Engineer: The target is bacterial dihydrolipoyl dehydrogenase: MDYRLLMSVVFSDPQAAVVGLTEQEAKARNIPVIAAGYPFNDHESMIMDVRDGFVKLLADPRTGEILGGCCVGPHGGELIHEVTVAMAKRMTVAEFAATPHYHPTLAEIWTYPAEELAERVAG

The starting design is a 66-residue minibinder: GLIYRFVVDGTEYASDNEELARVAREVLKIFPAWFPDSTPEELARLYMRLYRREFPGAELRVLREN

Predicted complex (target, then binder):
């Protein structure tokens, strides 16, 4: 098993799902990362204040490679899998954001943190 | 009362709802990993806000931080 692609899902309501490297692990190992999140209810402006869930992505600040992801929300266990697939191919946040996401779907939420991180990699 | 107690990463929590405590123990293992600068009280509040519909009226409290 490729442990960088290890997933965990808590089948609660909302579901909580993760893949890969976490911010805590990166901090503990002194691995440079950039992180961005987005709430499912886009009337919320801060992740710590969300009511209906959120997603987060973690990326390499030099290359943009996706290193991890987190989803707490509707169908979180399903939504995390596109991040795992992207990571299996070592996709960058720029490539991930440029990949079509159908509107409206729950999965389109991933484009927002991916676009934000892609801008931060380019700088 | 708050008889369902558990520990995550050295912090003790308590709830009056057994199912809430079981789910919280698993979800709170995830939250600090993605919010490394947040306090356990902030994470408990986030948890209760997100899971308010599943466990209406239930309580989750931080008893001790280590």
């Amino acid at each position: 098993m490729d442990y960088r692609l290890l997933m965990s899902v808590v089948f609660s309501d909302p579901q909580a799902a993760v893949v890969g490297l976490t911010e805590q692990e990166a901090k503990a190992r002194n691995i440079p990362v950039i992180a961005a999140g987005y709430p499912f209810n886009d009337h919320e402006s801060m992740i710590m204040d969300v009511r209906d869930g959120f997603v987060k992505l973690l990326a390499d600040p030099r290359t943009g490679e996706i290193l991890g992801g987190c989803c707490v929300g509707p169908h979180g266990g399903e939504l995390i899998h596109e991040v795992t697939v992207a990571m299996a191919k070592r996709m960058t946040v720029a490539e991930f954001a440029a990949t079509p996401h159908y509107h409206p779907t729950l999965a389109e939420i991933w484009t927002y943190p991916a676009e934000e991180l892609a801008e931060r990699v380019a700088g | 009362g708050l008889i369902y107690r558990f520990v995550v990463d050295g912090t003790e929590y308590a709830s009056d709802n057994e199912e809430l405590a079981r789910v919280a123990r698993e979800v709170l293992k995830i939250f600090p990993a993605w919010f490394p600068d947040s306090t356990p009280e902030e994470l408990a509040r986030l948890y209760m806000r997100l899971y308010r519909r599943e466990f209406p009226g239930a309580e989750l409290r931080v008893l001790r931080e280590n």

Where do they meet?

Analyst: Two binder helices and their connecting loop cover a patch of target strands bearing Val10, Val18, Phe54 and Cys70. Around it lie the target's Ser12 to Pro14 loop, its helix carrying Glu23, Gln24 and Lys27, and its stretch from Ile47 to Asp52. Every structure and binding effect here is computed, and none is measured. Residues are the binder's unless I assign them to the target, and the template is the best design so far.

Engineer: Give me a call on A33V: keep, cut, or indifferent?

Analyst: Cut; predicted binding worsens. Ala33, in the first helix, rests against target Thr22 and makes backbone hydrogen bonds with target Glu23 and Gln24. The valine candidate has no reliable bound structure, perhaps because a branched side chain prevents such a close approach.

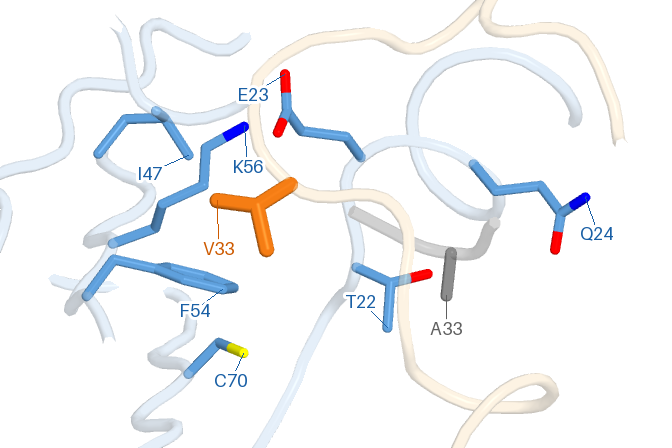
A33V laid onto the earlier pose, with the old side chain gray, the new one orange, and target residues including Thr22, Glu23 and Gln24 blue. Throughout, dashed lines are the polar contacts of just the one model drawn; the description keeps to bonds found in a majority of the models.

Engineer: Will the target be bound less tightly after R49D?

Analyst: No, about equally tightly, by prediction. Arg49, in the second helix, hydrogen-bonds to the backbone of target Met48 and Val50 and lies along target Asp49 to Arg51. Aspartate only grazes target Arg51, and Phe35 and Arg52 lose contacts too, so these interactions appear dispensable.

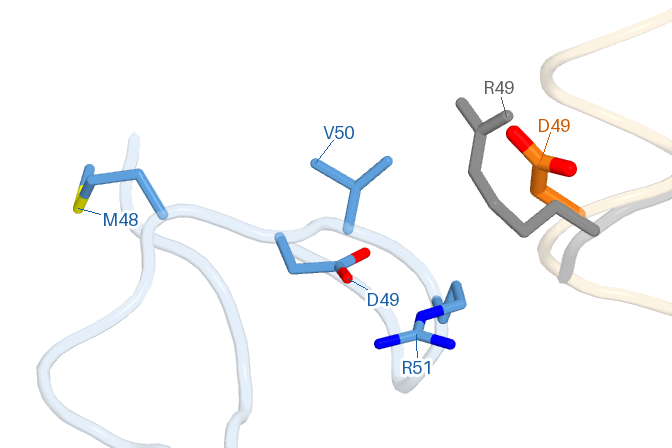
R49D beside target Met48, Asp49, Val50 and Arg51.

Engineer: Does R49I leave binding unchanged?

Analyst: Yes, essentially unchanged in the prediction. Isoleucine gives up the hydrogen bonds and leans on target Met48 and Arg51. Arg45 also reaches target Met48 and Leu50 meets target Val50, with no net benefit.

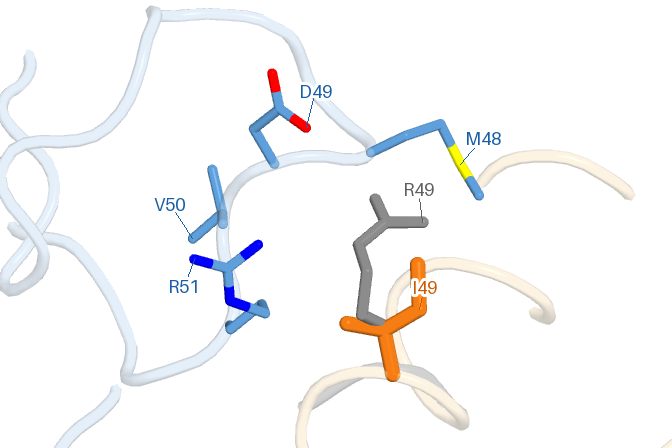
R49I with target Met48 through Arg51.

Engineer: Should E42W be considered a gain-of-binding variant?

Analyst: No, it is predicted to lose binding. Glu42, in the second helix, only brushes target Met48, yet tryptophan leaves the binder's placement uncertain. Bulk may be the trouble, but so faint a contact doesn't explain the loss.

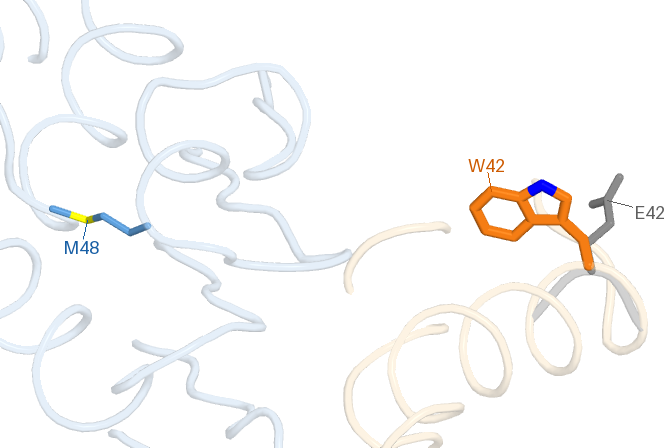
E42W near target Met48.

Engineer: What about P36R: keep, cut, or indifferent?

Analyst: Cut; modelled binding worsens. Pro36 sits in the connecting loop against target Glu23, and with arginine no dependable complex emerges. Proline's rigid ring may hold the loop in a shape that fits.

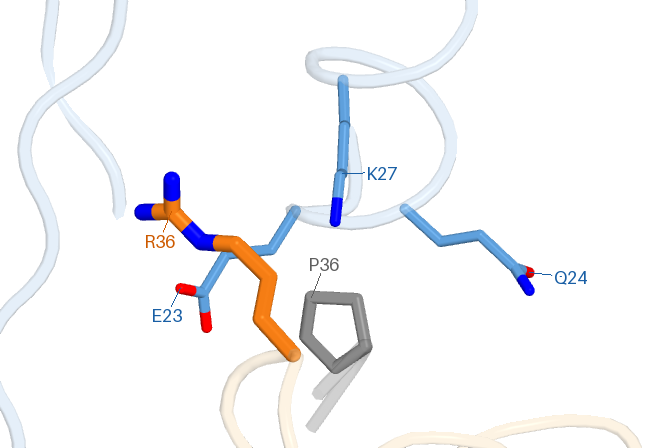
P36R laid onto the earlier pose, with target Glu23, Gln24 and Lys27.

Engineer: Will the target be held less tightly after R49L?

Analyst: No, predicted affinity is about equal. Like isoleucine, leucine trades arginine's hydrogen bonds for packing against target Met48 and Arg51. Positive, negative and nonpolar side chains all fare alike here.

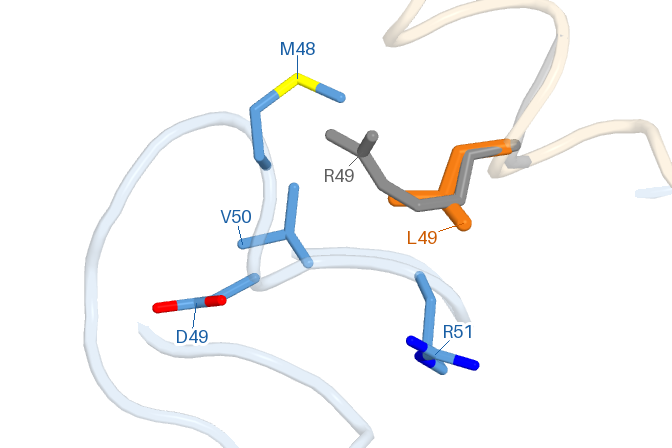
R49L alongside target Met48 through Arg51.

Engineer: Does Y51G leave binding unchanged?

Analyst: No, computed binding goes down. Tyr51, in the second helix, lies on target Ser12, Asp13 and Pro14, hydrogen-bonding to that serine and the proline's backbone. The glycine candidate has no trustworthy placement, plausibly because both ring and hydroxyl are gone. Glycine may also loosen the helix.

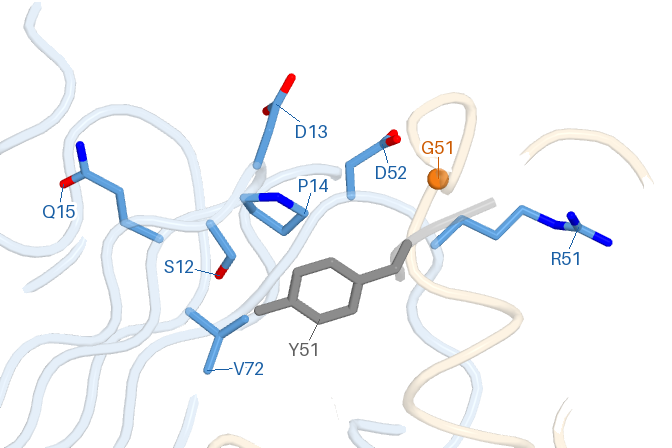
Y51G laid onto the earlier pose, with target residues including Ser12, Asp13 and Pro14.

Engineer: Is E26A a gain-of-binding variant?

Analyst: No, it is predicted to be neutral. Alanine keeps this first-helix position against target Val10, suggesting that the carboxylate adds little beside a nonpolar partner. Arg49 sheds some contacts without evident cost.

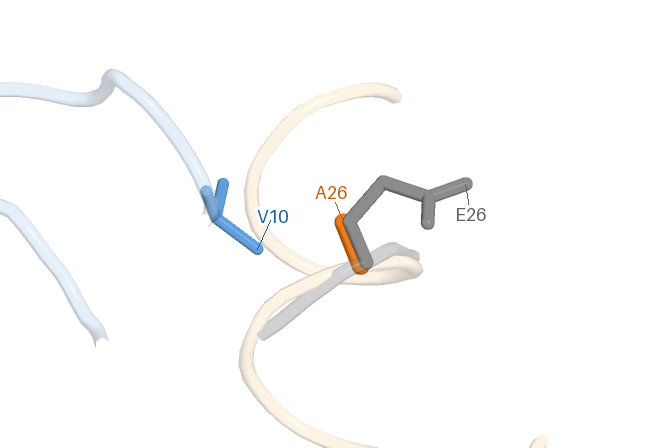
E26A next to target Val10.

Engineer: Your call on L43F: keep, cut, or indifferent?

Analyst: Indifferent; predicted binding is flat. Leu43, in the second helix, has no consistent partner on the target. The larger phenylalanine reaches target Ile47, but an added contact need not add affinity.

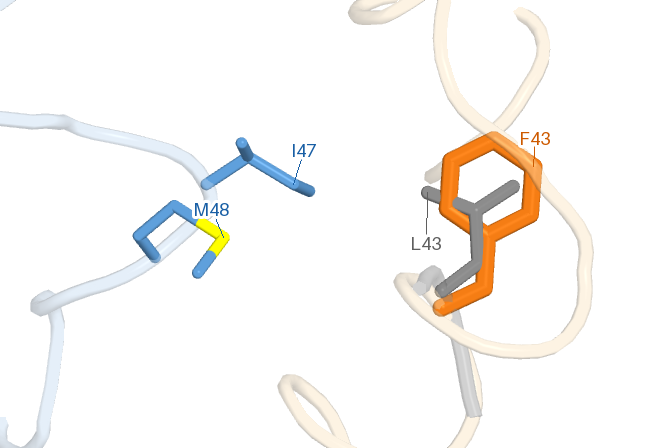
L43F with target Ile47 and Met48.

Engineer: Will R52Y weaken the hold on the target?

Analyst: No, the modelled hold is about the same. Arg52 forms a salt bridge with target Asp52 and a hydrogen bond to the backbone of target Arg51, whose positive charge is also close. Tyrosine makes no lasting contact, and Arg49 and Glu54 lose hydrogen bonds to the target backbone. Lost attraction and relieved repulsion may offset each other. The starting design remains the template.

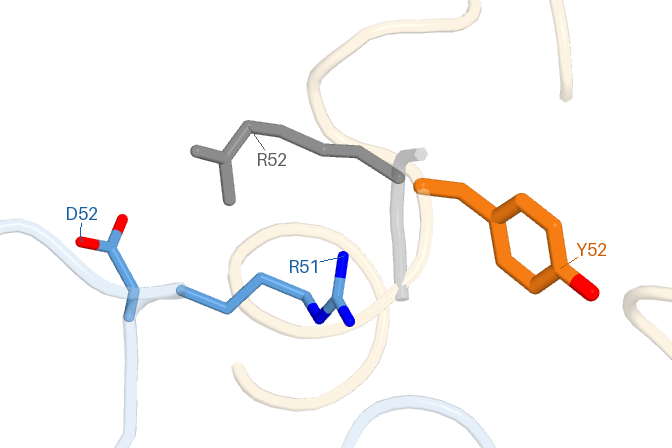
R52Y beside target Arg51 and Asp52.

Engineer: Does E54Q leave binding unchanged?

Analyst: No, predicted binding goes up sharply. Glu54, in the second helix, touches target Asp13 and hydrogen-bonds to its backbone. Glutamine keeps the packing, though in this candidate that bond disappears, as do Arg49's bonds to the target backbone. The likely benefit is removing a negative charge beside an aspartate while preserving shape. This becomes the template.

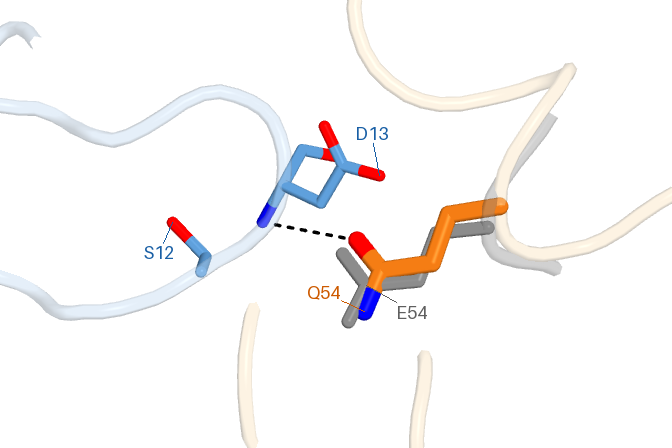
E54Q with target Ser12 and Asp13.

Engineer: Should P32A+W34M count as a gain-of-binding variant?

Analyst: Yes, it gains predicted binding and becomes the template. Both positions are in the first helix. Residue 32 skims target Gln24 before and after. Met34 retains tryptophan's contacts with target Thr22, Lys56 and Cys70, including the backbone hydrogen bond to that lysine, but drops target Leu58, Gly68 and Gly69. Elsewhere, Val27 meets target Ala16, Asp9 bonds to target Gln24, and Arg49 bonds to the backbone of target Ile47. Alanine may steady the helix, or flexible methionine may seat better; neither substitution can be credited alone.

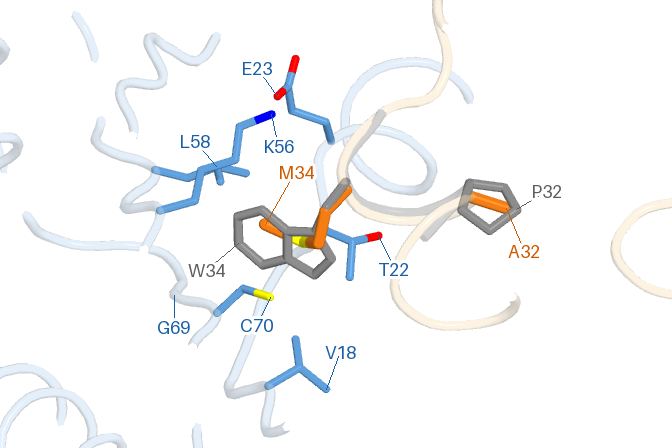
P32A+W34M with target residues including Thr22, Lys56, Leu58 and Cys70.

Engineer: Give me a call on D9S: keep, cut, or indifferent?

Analyst: Indifferent; computed binding is flat. In this loop, serine scarcely reaches target Gln24, losing aspartate's hydrogen bond. Arg49's bond to target Ile47 goes too, so neither seems essential.

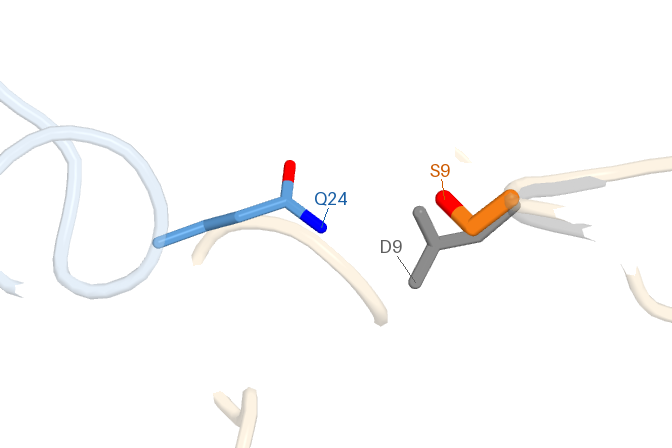
D9S near target Gln24.

Engineer: Will the target be bound less tightly after L50N?

Analyst: Yes, less tightly, as modelled. Leu50, in the second helix, nestles against target Val50, Arg51, Asp52 and Phe54. Asparagine touches target Phe54 and Val72 and hydrogen-bonds to the backbone of target Gly53, while Phe35 and Arg49 lose contacts. The new bond probably fails to repay the cost of placing an amide on a greasy surface.

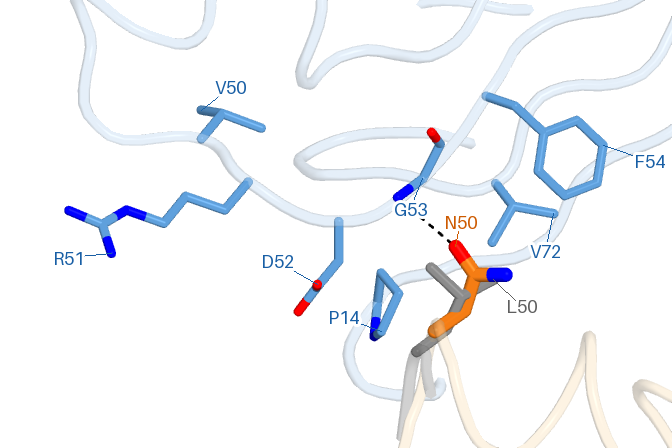
L50N with target residues including Gly53, Phe54 and Val72.

Engineer: Does A33L+Y51S leave binding unchanged?

Analyst: No, predicted binding falls steeply, with no credible bound arrangement. Leucine may crowd target Thr22, while serine is probably too short to replace tyrosine along target Ser12 to Pro14. Both ideas fit the earlier candidates, but the blame cannot be divided.

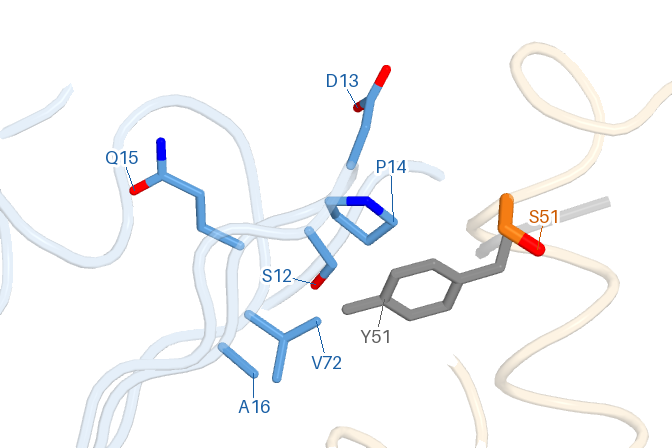
Y51S with target residues including Ser12, Asp13 and Pro14.

Engineer: Should F31E+Y51R be considered a gain-of-binding variant?

Analyst: No, the predicted loss is large, and the binder's position is unresolved. Phe31, in the first helix, normally meets target Phe54 and Val72, poor company for a carboxylate. Arginine, meanwhile, is unlikely to reproduce tyrosine's fit against target Pro14. Either or both could be responsible.

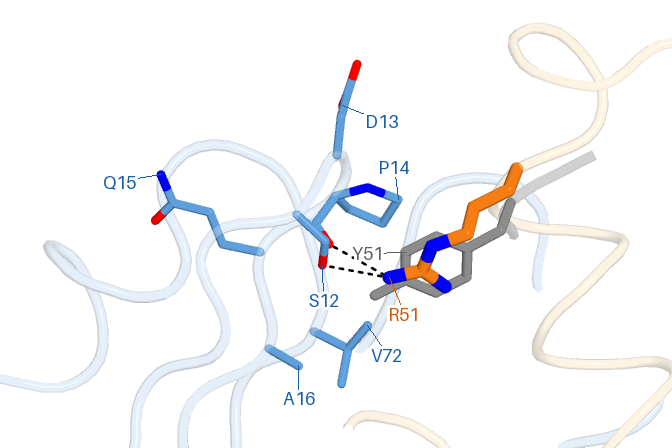
Y51R with target residues including Ser12, Pro14 and Val72.

Engineer: And F31L: keep, cut, or indifferent?

Analyst: Keep; predicted binding improves, making this the template. Leucine stays on target Phe54 but leaves target Val72, which Leu50 now touches in place of target Val50. Val23 also reaches target Ser12. A smaller, still hydrophobic side chain may let both helices settle more snugly.

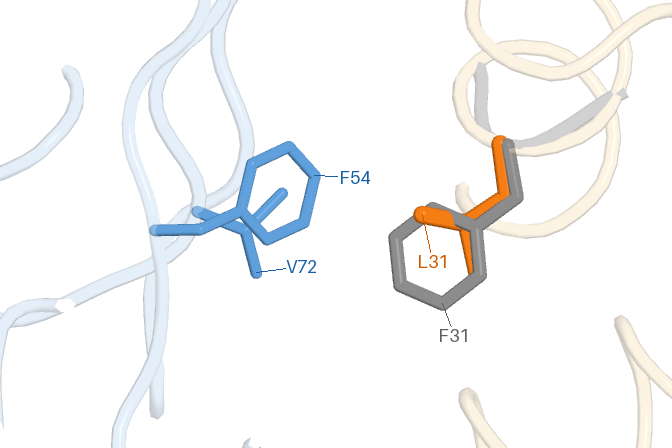
F31L beside target Phe54 and Val72.

Engineer: Will E42K loosen binding?

Analyst: No, it is expected to stay about as tight. Glutamate's marginal touch on target Met48 gives way to no persistent contact. Since reversing the charge is tolerated, tryptophan's problem more likely comes from its large ring than from the lost acid.

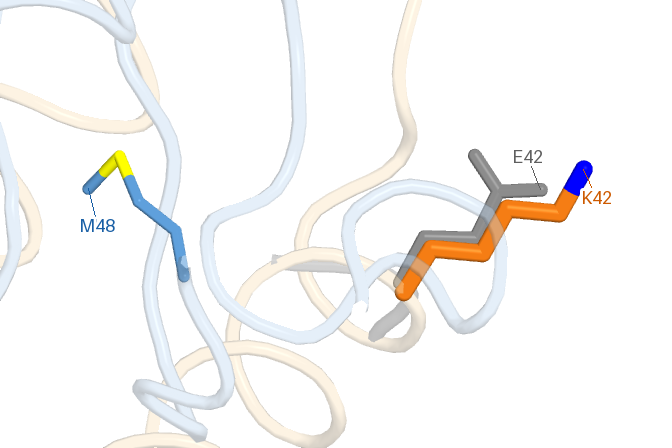
E42K near target Met48.

Engineer: Does M34V leave binding unchanged?

Analyst: Yes, predicted binding is about level, so methionine stays. Valine keeps the contact with target Cys70 and the backbone bond to target Lys56, while exchanging packing on target Thr22 and Lys56 for target Phe54. This spot seems to accept different nonpolar shapes.

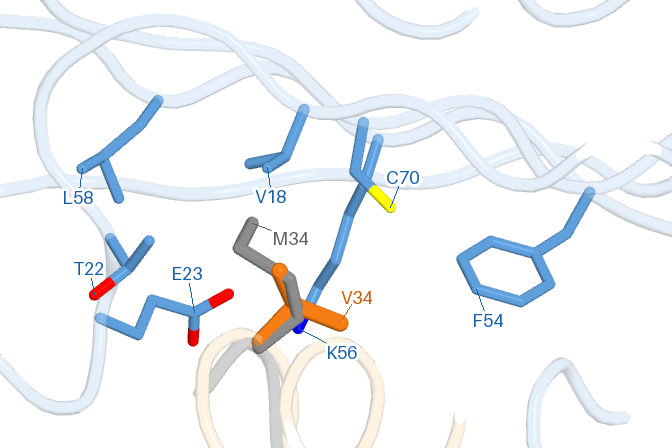
M34V with target residues including Thr22, Phe54, Lys56 and Cys70.

Engineer: Which design is best overall?

Analyst: The one carrying F31L+P32A+W34M+E54Q, which has a confidently modelled interface and is predicted to bind far better than the start: GLIYRFVVDGTEYASDNEELARVAREVLKILAAMFPDSTPEELARLYMRLYRRQFPGAELRVLREN

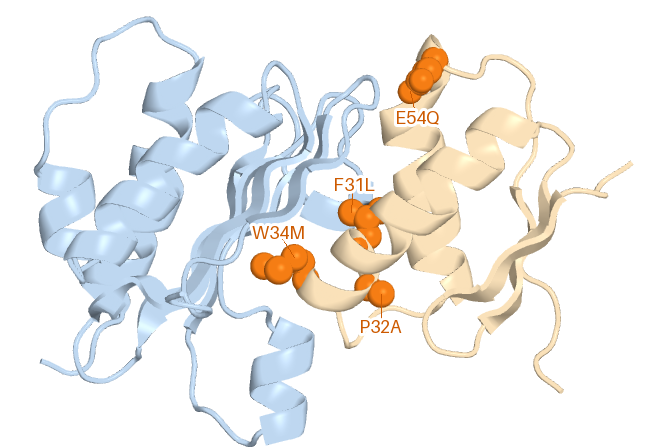
The final complex, with the target pale blue, the binder pale orange, and side chains that differ from the start as orange spheres.

Engineer: What does this target want from a binder?

Analyst: The predictions favor a hydrophobic center of moderately sized side chains: leucine at 31 on target Phe54, leucine at 50 on target Val72, and methionine or valine at 34 on target Cys70, accompanied by alanine at 32. Around it, they favor small Ala33 where the backbones meet, Pro36 in the loop, and Tyr51 along target Ser12 to Pro14. Neutral Gln54 beside target Asp13 gives the largest predicted gain, and in the final design it also hydrogen-bonds to that residue's backbone.

Positions 9, 26, 43, 49 and 52 tolerate the substitutions tried, without benefit. The predictions argue against enlarging Ala33, replacing Tyr51, or placing arginine at 36, tryptophan at 42, polar groups in the hydrophobic center, or an acid at 54.